# Mutating a minibinder against ribosomal silencing factor RsfS

The target, RsfS from Gammaproteobacteria: MTTDQLLQIVLLALDDGKGKDIKVIDVRKKTGIADFMVIASGTSERHVRSLADHVIEEAKNNEVQPLGVEGQGGGEWVLVDLGDVIVHVMKPQTREFYQLEKFWQADYSPLYAVAGAAR

The starting binder, 74 residues long: SKKEKEREKKMEKFEELREEINEKLEEVLEEIKIIGEENGIPEEKYERLIMALRFAVDFAIMLARRELIKFLKQ

Here is the predicted structure of the unmutated complex.
């Protein structure tokens, strides 16, 4: 199975589960841990868990066993590690607050930000 | 095989460690909540810190599991 095929399985699972604001971030040039990070919102803790469970189920149906799942008992933020694709399912407030997708997209340097603002 | 069973035992030991880490984390998070309440800190602010710590630990666990899996496949 290719990374692109895995990505499509994840996106279809999230869309079928009515996931909101689904975003794909190519992280191949930002980190060595994965190729893509996928971020989606669920409208409630139950919806977040349901979305994560559906992603896990569809991956298993396509013979991809998750390497690990974190946060499954809660509902604010669930992390599903599928190897080349890492999936984050979170409530909108949590997602907006942490701005995880901006961290991976933006070139961030706190030292330069502080130095530039020192005046 | 014997090598596969050894890998499974090491992964089981890792998951036991993960449970211990999460148990200790919950103790720390409860202390943060108590301190926040005792000092009149708005719930939104200390709950924000609590969630950041949960994520940091969850992400660290993910990275550690990946490295263990990679090491065991060698």
């Amino acid at each position: 199975m290719t990374t692109d095929q895995l990505l499509q399985i994840v996106l279809l699972a999230l869309d079928d589960g009515k996931g909101k604001d689904i975003k794909v971030i190519d992280v191949r040039k930002k980190t060595g841990i994965a190729d893509f990070m996928v971020i989606a919102s669920g409208t409630s803790e139950r919806h977040v868990r349901s979305l994560a469970d559906h992603v896990i189920e569809e991956a298993k149906n396509n013979e991809v066993q998750p390497l690990g799942v974190e946060g499954q008992g809660g509902g604010e933020w669930v992390l599903v590690d599928l190897g080349d694709v890492i999936v984050h399912v979170m409530k909108p407030q949590t997602r907006e607050f942490y701005q995880l997708e901006k961290f991976w997209q933006a070139d961030y340097s706190p030292l330069y930000a502080v130095a530039g603002a020192a005046r | 095989s014997k090598k596969e069973k050894e890998r499974e035992k090491k992964m089981e030991k890792f998951e036991e460690l993960r449970e211990e880490i999460n148990e200790k984390l919950e103790e720390v998070l409860e202390e943060i909540k108590i301190i926040g309440e005792e000092n009149g800190i708005p719930e939104e602010k200390y709950e924000r810190l609590i969630m950041a710590l949960r994520f940091a630990v969850d992400f660290a666990i993910m990275l550690a599991r990946r490295e263990l899996i990679k090491f065991l496949k060698q």

The site on RsfS combined strand residues, including Glu70, Trp77, Leu79 and Asp81, with helical Phe97 and Tyr98 and loop residues such as Ile33. The binder lay against it mainly through its second helix, with Arg18 reaching over from the first. No design here was made or assayed; all structures and binding effects were computed.

## Design 1: I61Y

I61Y was predicted to weaken binding greatly. The binder's Ile61 had rested against target Glu70, and with tyrosine no reliable complex emerged. The ring may have been too large for that space.

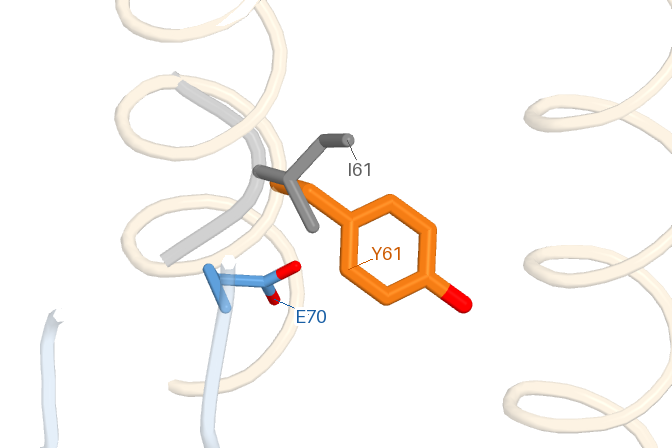
I61Y beside target Glu70, with the old side chain in gray, the new in orange and the target in blue. Dashes in these pictures mark polar contacts in a single prediction; the discussion ignores those that don't recur across predictions.

## Design 2: A52Y

With A52Y, predicted affinity fell below that of the starting binder. Ala52 had touched target Tyr98 and hydrogen-bonded to it through the backbone. The mutant could not be placed with confidence, perhaps because of crowding.

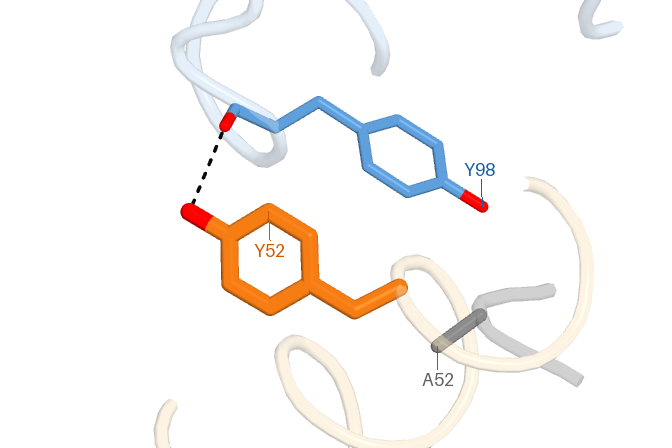
A52Y next to target Tyr98.

## Design 3: D58G

D58G was predicted to strengthen binding. Asp58 had held its negative charge close to target Glu70, whereas glycine only grazed that residue and target Trp77. Relief of charge repulsion was the likely benefit, and this became the best design so far.

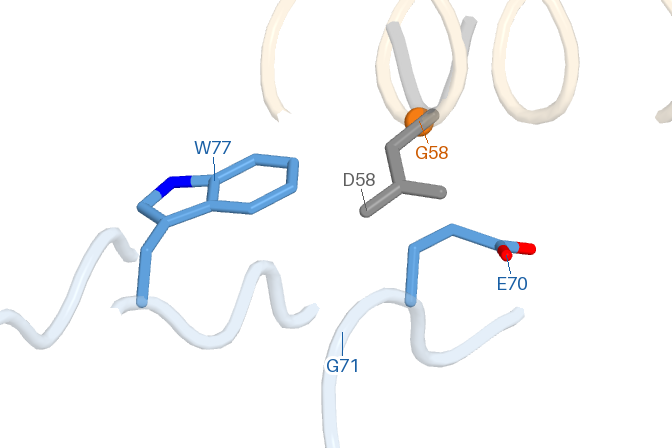
D58G with target Glu70, Gly71 and Trp77.

## Design 4: F55I and R66K

Adding F55I and R66K raised predicted affinity. Phe55 had lain against target Trp77 and His88; isoleucine met Trp77 and Tyr98. Lys66 preserved arginine's salt bridge to target Asp81 and its hydrogen bonds to the target backbone at Ile33 and Gly83, while also reaching Ile86. Either mutation could have been responsible, and both were kept.

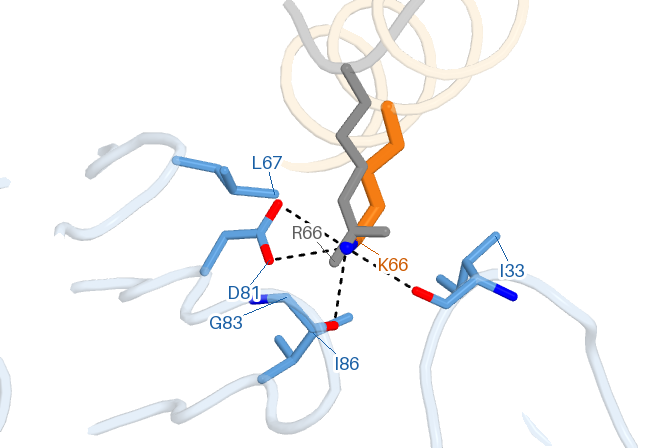
R66K among target Ile33, Asp81, Gly83 and Ile86.

## Design 5: A52S and F59I

With A52S and F59I added, the binder was predicted to bind more tightly. Ser52 stayed against target Tyr98 without the backbone hydrogen bond. Phe59 had contacted target His88 and Trp104, while isoleucine merely brushed Trp77, Leu79 and Leu100. These sparser contacts did not explain the gain. Both mutations were carried forward.

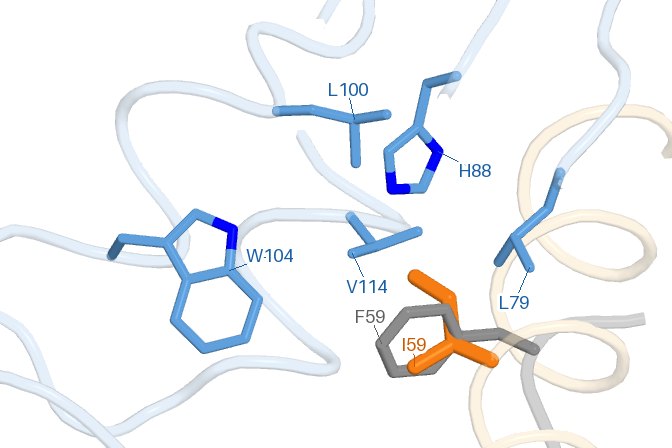
F59I near target Leu79, His88, Leu100 and Trp104.

## Design 6: R48F and K66H

R48F with K66H was expected to hurt badly. Phe48 scarcely reached target Phe97, on which arginine had rested, and His66 traded the salt bridge with target Asp81 for a hydrogen bond and lost the bond to Gly83. The binder also shifted, separating its Met51 from target Trp77. Weaker anchoring at either position could have been the cause.

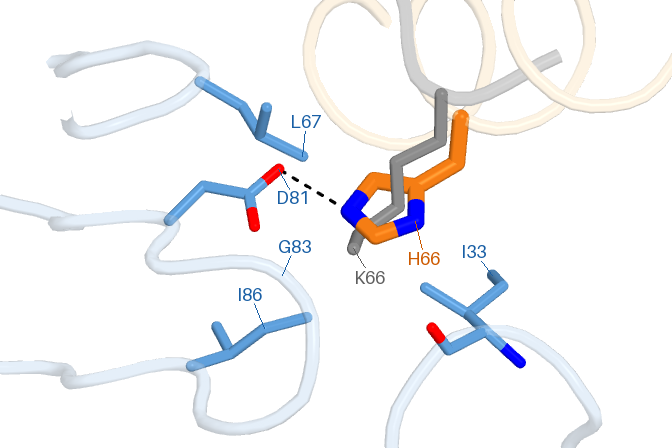
K66H with target Ile33, Asp81 and Gly83.

## Design 7: L49K and L63F

Predicted affinity fell sharply with L49K and L63F. Position 49 had no lasting target contact before or after. Phe63 retained leucine's contact with target Ile33 and added Trp104, but the binder's Lys66 no longer packed against target Asp81. The contacts did not reveal which mutation was responsible.

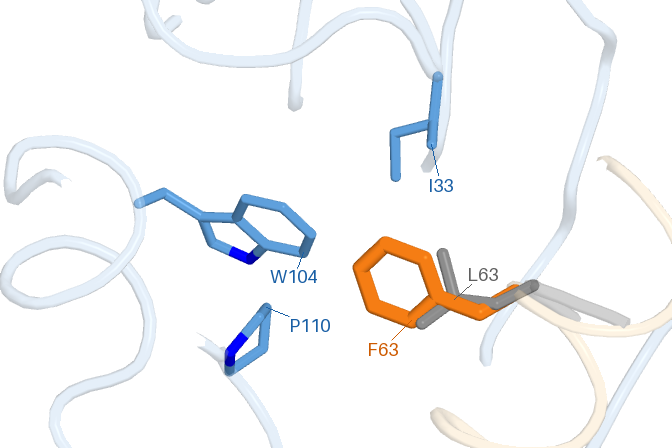
L63F beside target Ile33, Trp104 and Pro110.

## Design 8: M51Y and I55L

M51Y and I55L together were predicted to be very harmful. Met51 had touched target Glu76, Trp77 and Thr94, and Ile55 had met target Trp77 and Tyr98. No dependable binding arrangement was found, suggesting that at least one new shape fitted this aromatic patch poorly.

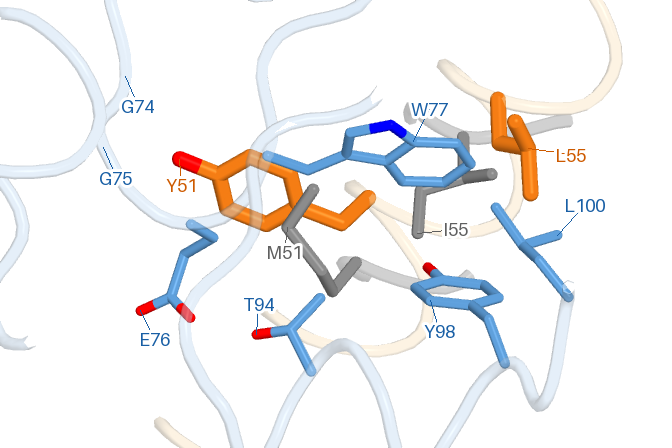
M51Y and I55L near target Glu76, Trp77, Thr94 and Tyr98.

## Design 9: S52W

S52W was predicted to weaken binding substantially. Tryptophan lay against target Tyr98, as serine had, and even restored the backbone hydrogen bond. The contacts alone gave no explanation, but together with A52Y the result suggested that large rings did not suit position 52.

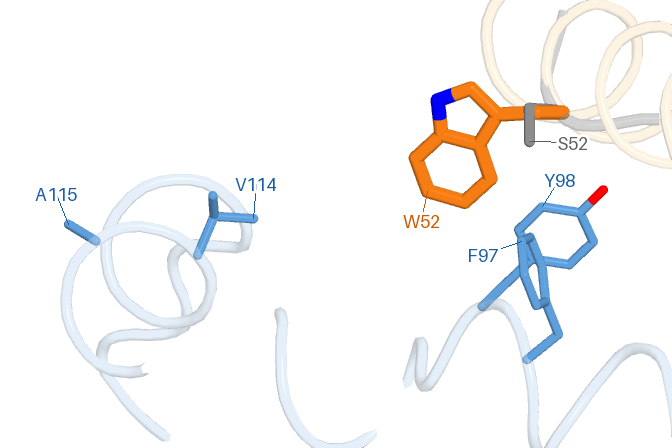
S52W with target Phe97, Tyr98, Val114 and Ala115.

## Design 10: K45R

K45R was expected to hurt. Neither side chain touched the target consistently. Elsewhere, binder Ser52 gained a hydrogen bond to target Tyr98 and binder Lys66 lost its packing against target Asp81, but nothing clearly tied these changes to so conservative a mutation.

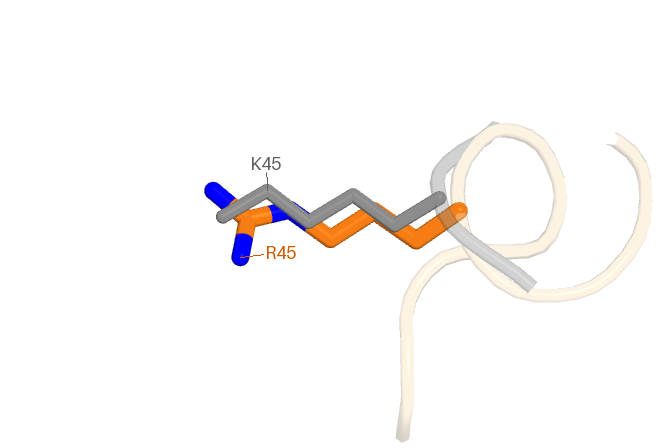
K45R, with no target residue near enough to draw.

## Design 11: M51I and A56Q

M51I with A56Q was expected to help. Ile51 kept methionine's contact with target Glu76 and exchanged Trp77 and Thr94 for Phe97. Ala56 had only skimmed target Val114, whereas the longer, polar glutamine lay against target Tyr98 and hydrogen-bonded to it. Either change may have improved the fit, and both joined the best design so far.

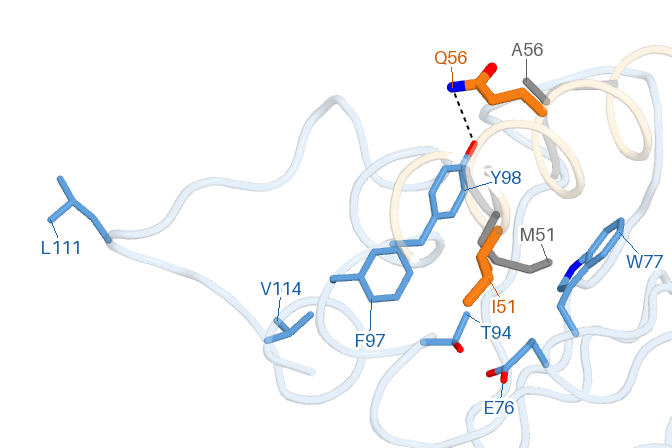
M51I and A56Q with target Glu76, Trp77, Phe97 and Tyr98.

## Design 12: I55V and G58I

The design with I55V and G58I was predicted to bind far more weakly. Val55 still met target Trp77 and Tyr98, and Ile58 pressed against target Glu70, Gly71 and Leu79. However, binder residues 51, 52 and 56 lost packing against target Phe97 or Tyr98. Bulk in place of glycine may have levered the helix away, though valine could have contributed.

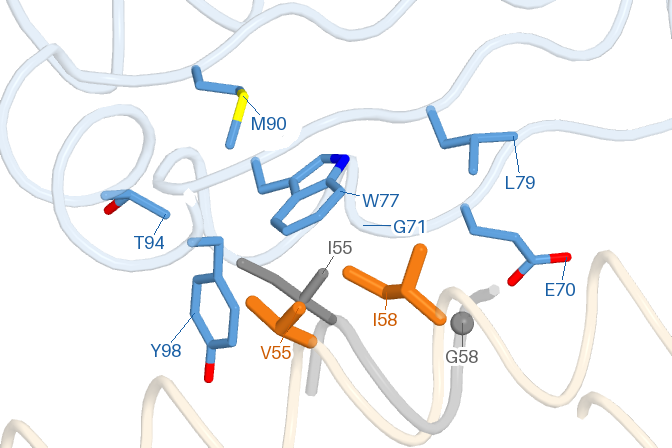
I55V and G58I near target Glu70, Trp77, Leu79 and Tyr98.

## Design 13: G58N and K66W

G58N and K66W lowered predicted affinity steeply. The complex could not be modelled reliably. Asparagine added a side chain where glycine had sat close to target Glu70, and tryptophan removed the charge that had paired with target Asp81; either was a plausible cause.

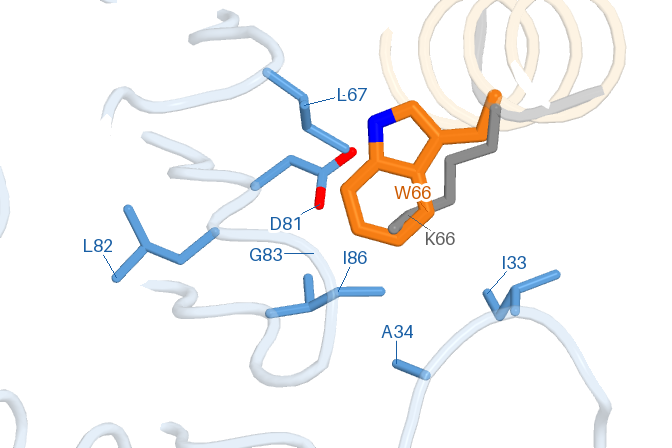
K66W, overlaid on the earlier design's pose, with target Ile33, Asp81 and Gly83.

## Design 14: I51R and M62R

I51R with M62R was predicted to be highly harmful. Ile51 had contacted target Glu76 and Phe97, and Met62 had nestled against target Leu79, Asp81 and Ile86. The mutant's placement was uncertain. Despite the nearby acids, these partly hydrophobic surfaces may have accommodated charged groups poorly.

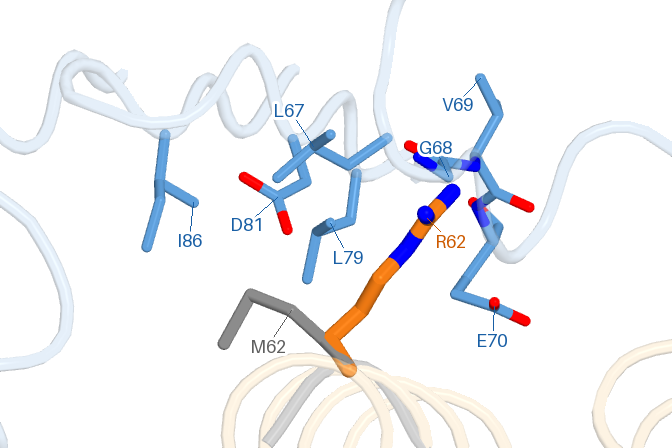
M62R, superimposed on the earlier design's pose, near target Leu79, Asp81 and Ile86.

## Design 15: I55F and I61N

Predicted affinity fell greatly with I55F and I61N. Phe55 added a contact with target Leu100, and Asn61 a hydrogen bond to target Glu70. Yet binder Arg18 lost its bond to the backbone of target Val69, and binder residues 51 and 52 lost packing against target Phe97 and Tyr98. Local gains apparently came at the expense of the wider fit.

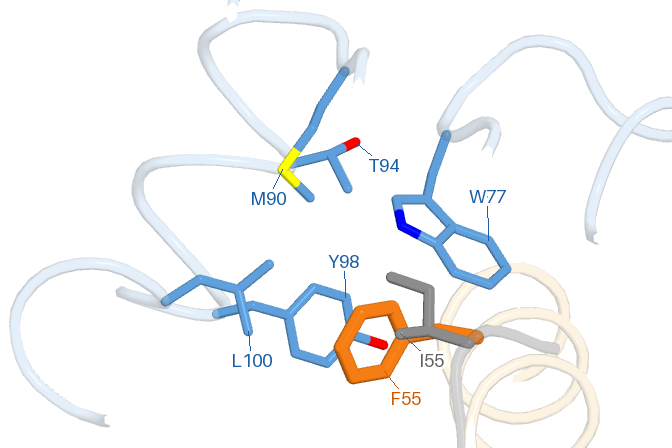
I55F among target Trp77, Met90, Tyr98 and Leu100.

## Design 16: L63Y and K66Q

L63Y and K66Q were predicted to weaken binding severely. Tyr63 touched target Ile33, as leucine had. Neutral Gln66 hydrogen-bonded to target Asp81 but gave up the salt bridge and the bond to target Gly83. This again suggested a need for positive charge, although the two mutations were not separated.

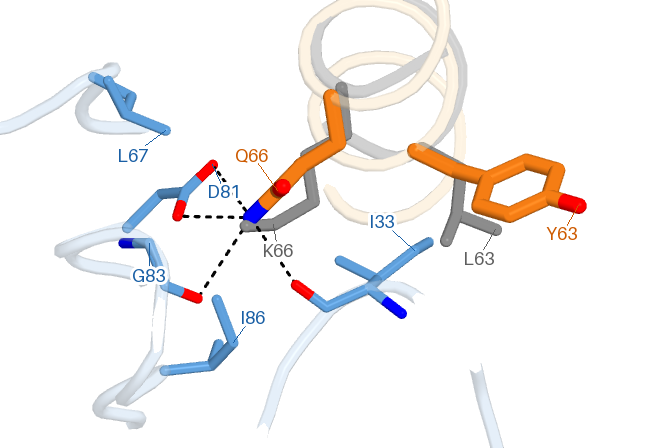
K66Q and L63Y with target Ile33, Asp81 and Gly83.

## Design 17: I59H and I69Q

I59H with I69Q was expected to hurt considerably. Ile59 had lightly touched target Trp77, Leu79, Tyr98 and Leu100, and Ile69 had rested on target Leu67. No trustworthy complex resulted, possibly because polar side chains now faced hydrophobic surfaces.

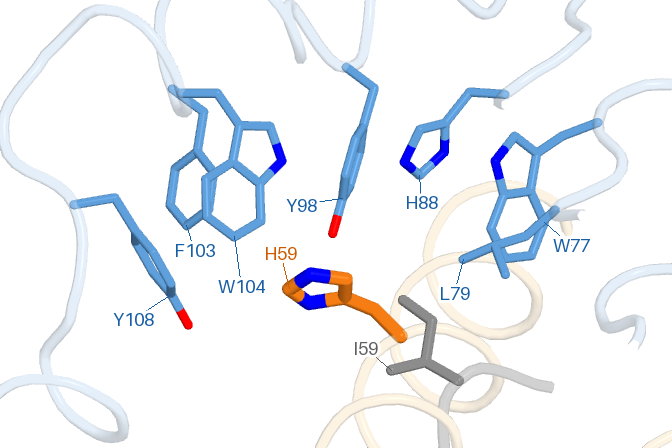
I59H near target Trp77, Leu79, His88 and Tyr98.

## Design 18: R18K and R48A

With R18K and R48A, the binder was predicted to bind much more weakly. Lys18 reproduced arginine's interactions with target Val69 and Glu70, and Ala48 still touched target Phe97, but binder Ile51 lost contact with that ring. So small a change hardly explained the size of the drop.

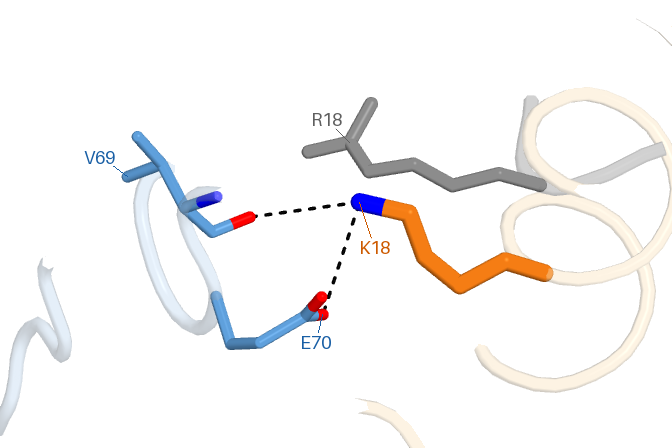
R18K beside target Val69 and Glu70.

## The final design: M51I, A52S, F55I, A56Q, D58G, F59I and R66K

Design 11 was the best overall: SKKEKEREKKMEKFEELREEINEKLEEVLEEIKIIGEENGIPEEKYERLIISLRIQVGIAIMLARKELIKFLKQ

Its interface was modelled with confidence, and it was predicted to bind far more tightly than the starting binder.

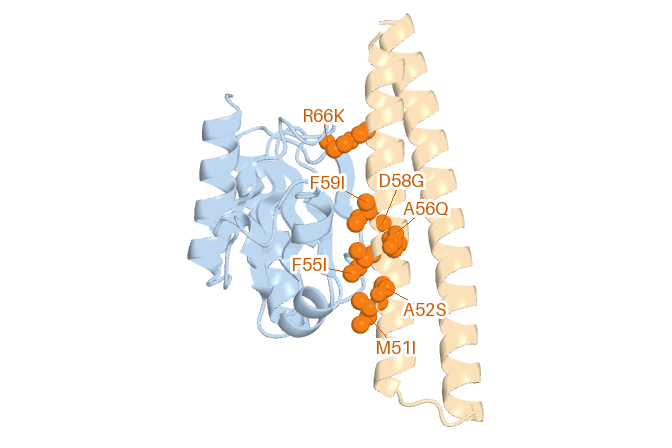
The final complex, with RsfS in pale blue, the binder in pale orange and the mutated side chains as orange spheres.

## What RsfS wanted from a binder

The predictions favored positive charges opposite the target's acids: Lys66 against target Asp81 and the neighboring loop backbones, and Arg18 and Arg65 against target Glu70. Around these, hydrophobic Ile61, Met62, Leu63 and Ile69 of the binder covered the target's strands and its Ile33.

At the target's aromatic patch of Trp77, Phe97 and Tyr98, the predictions favored isoleucine at binder positions 51, 55 and 59, arginine at 48, a small residue at 52 and a hydrogen-bonding glutamine at 56. Glycine did best at position 58.

Single mutations argued against an acid at binder position 58, large aromatic rings at 52, tyrosine at 61 and arginine at 45. Paired mutations argued, less conclusively, against removing the charge at 66, refilling position 58, putting rings at 63, or making the hydrophobic contacts polar. Extra local contacts often failed to raise predicted affinity when others were lost along the interface.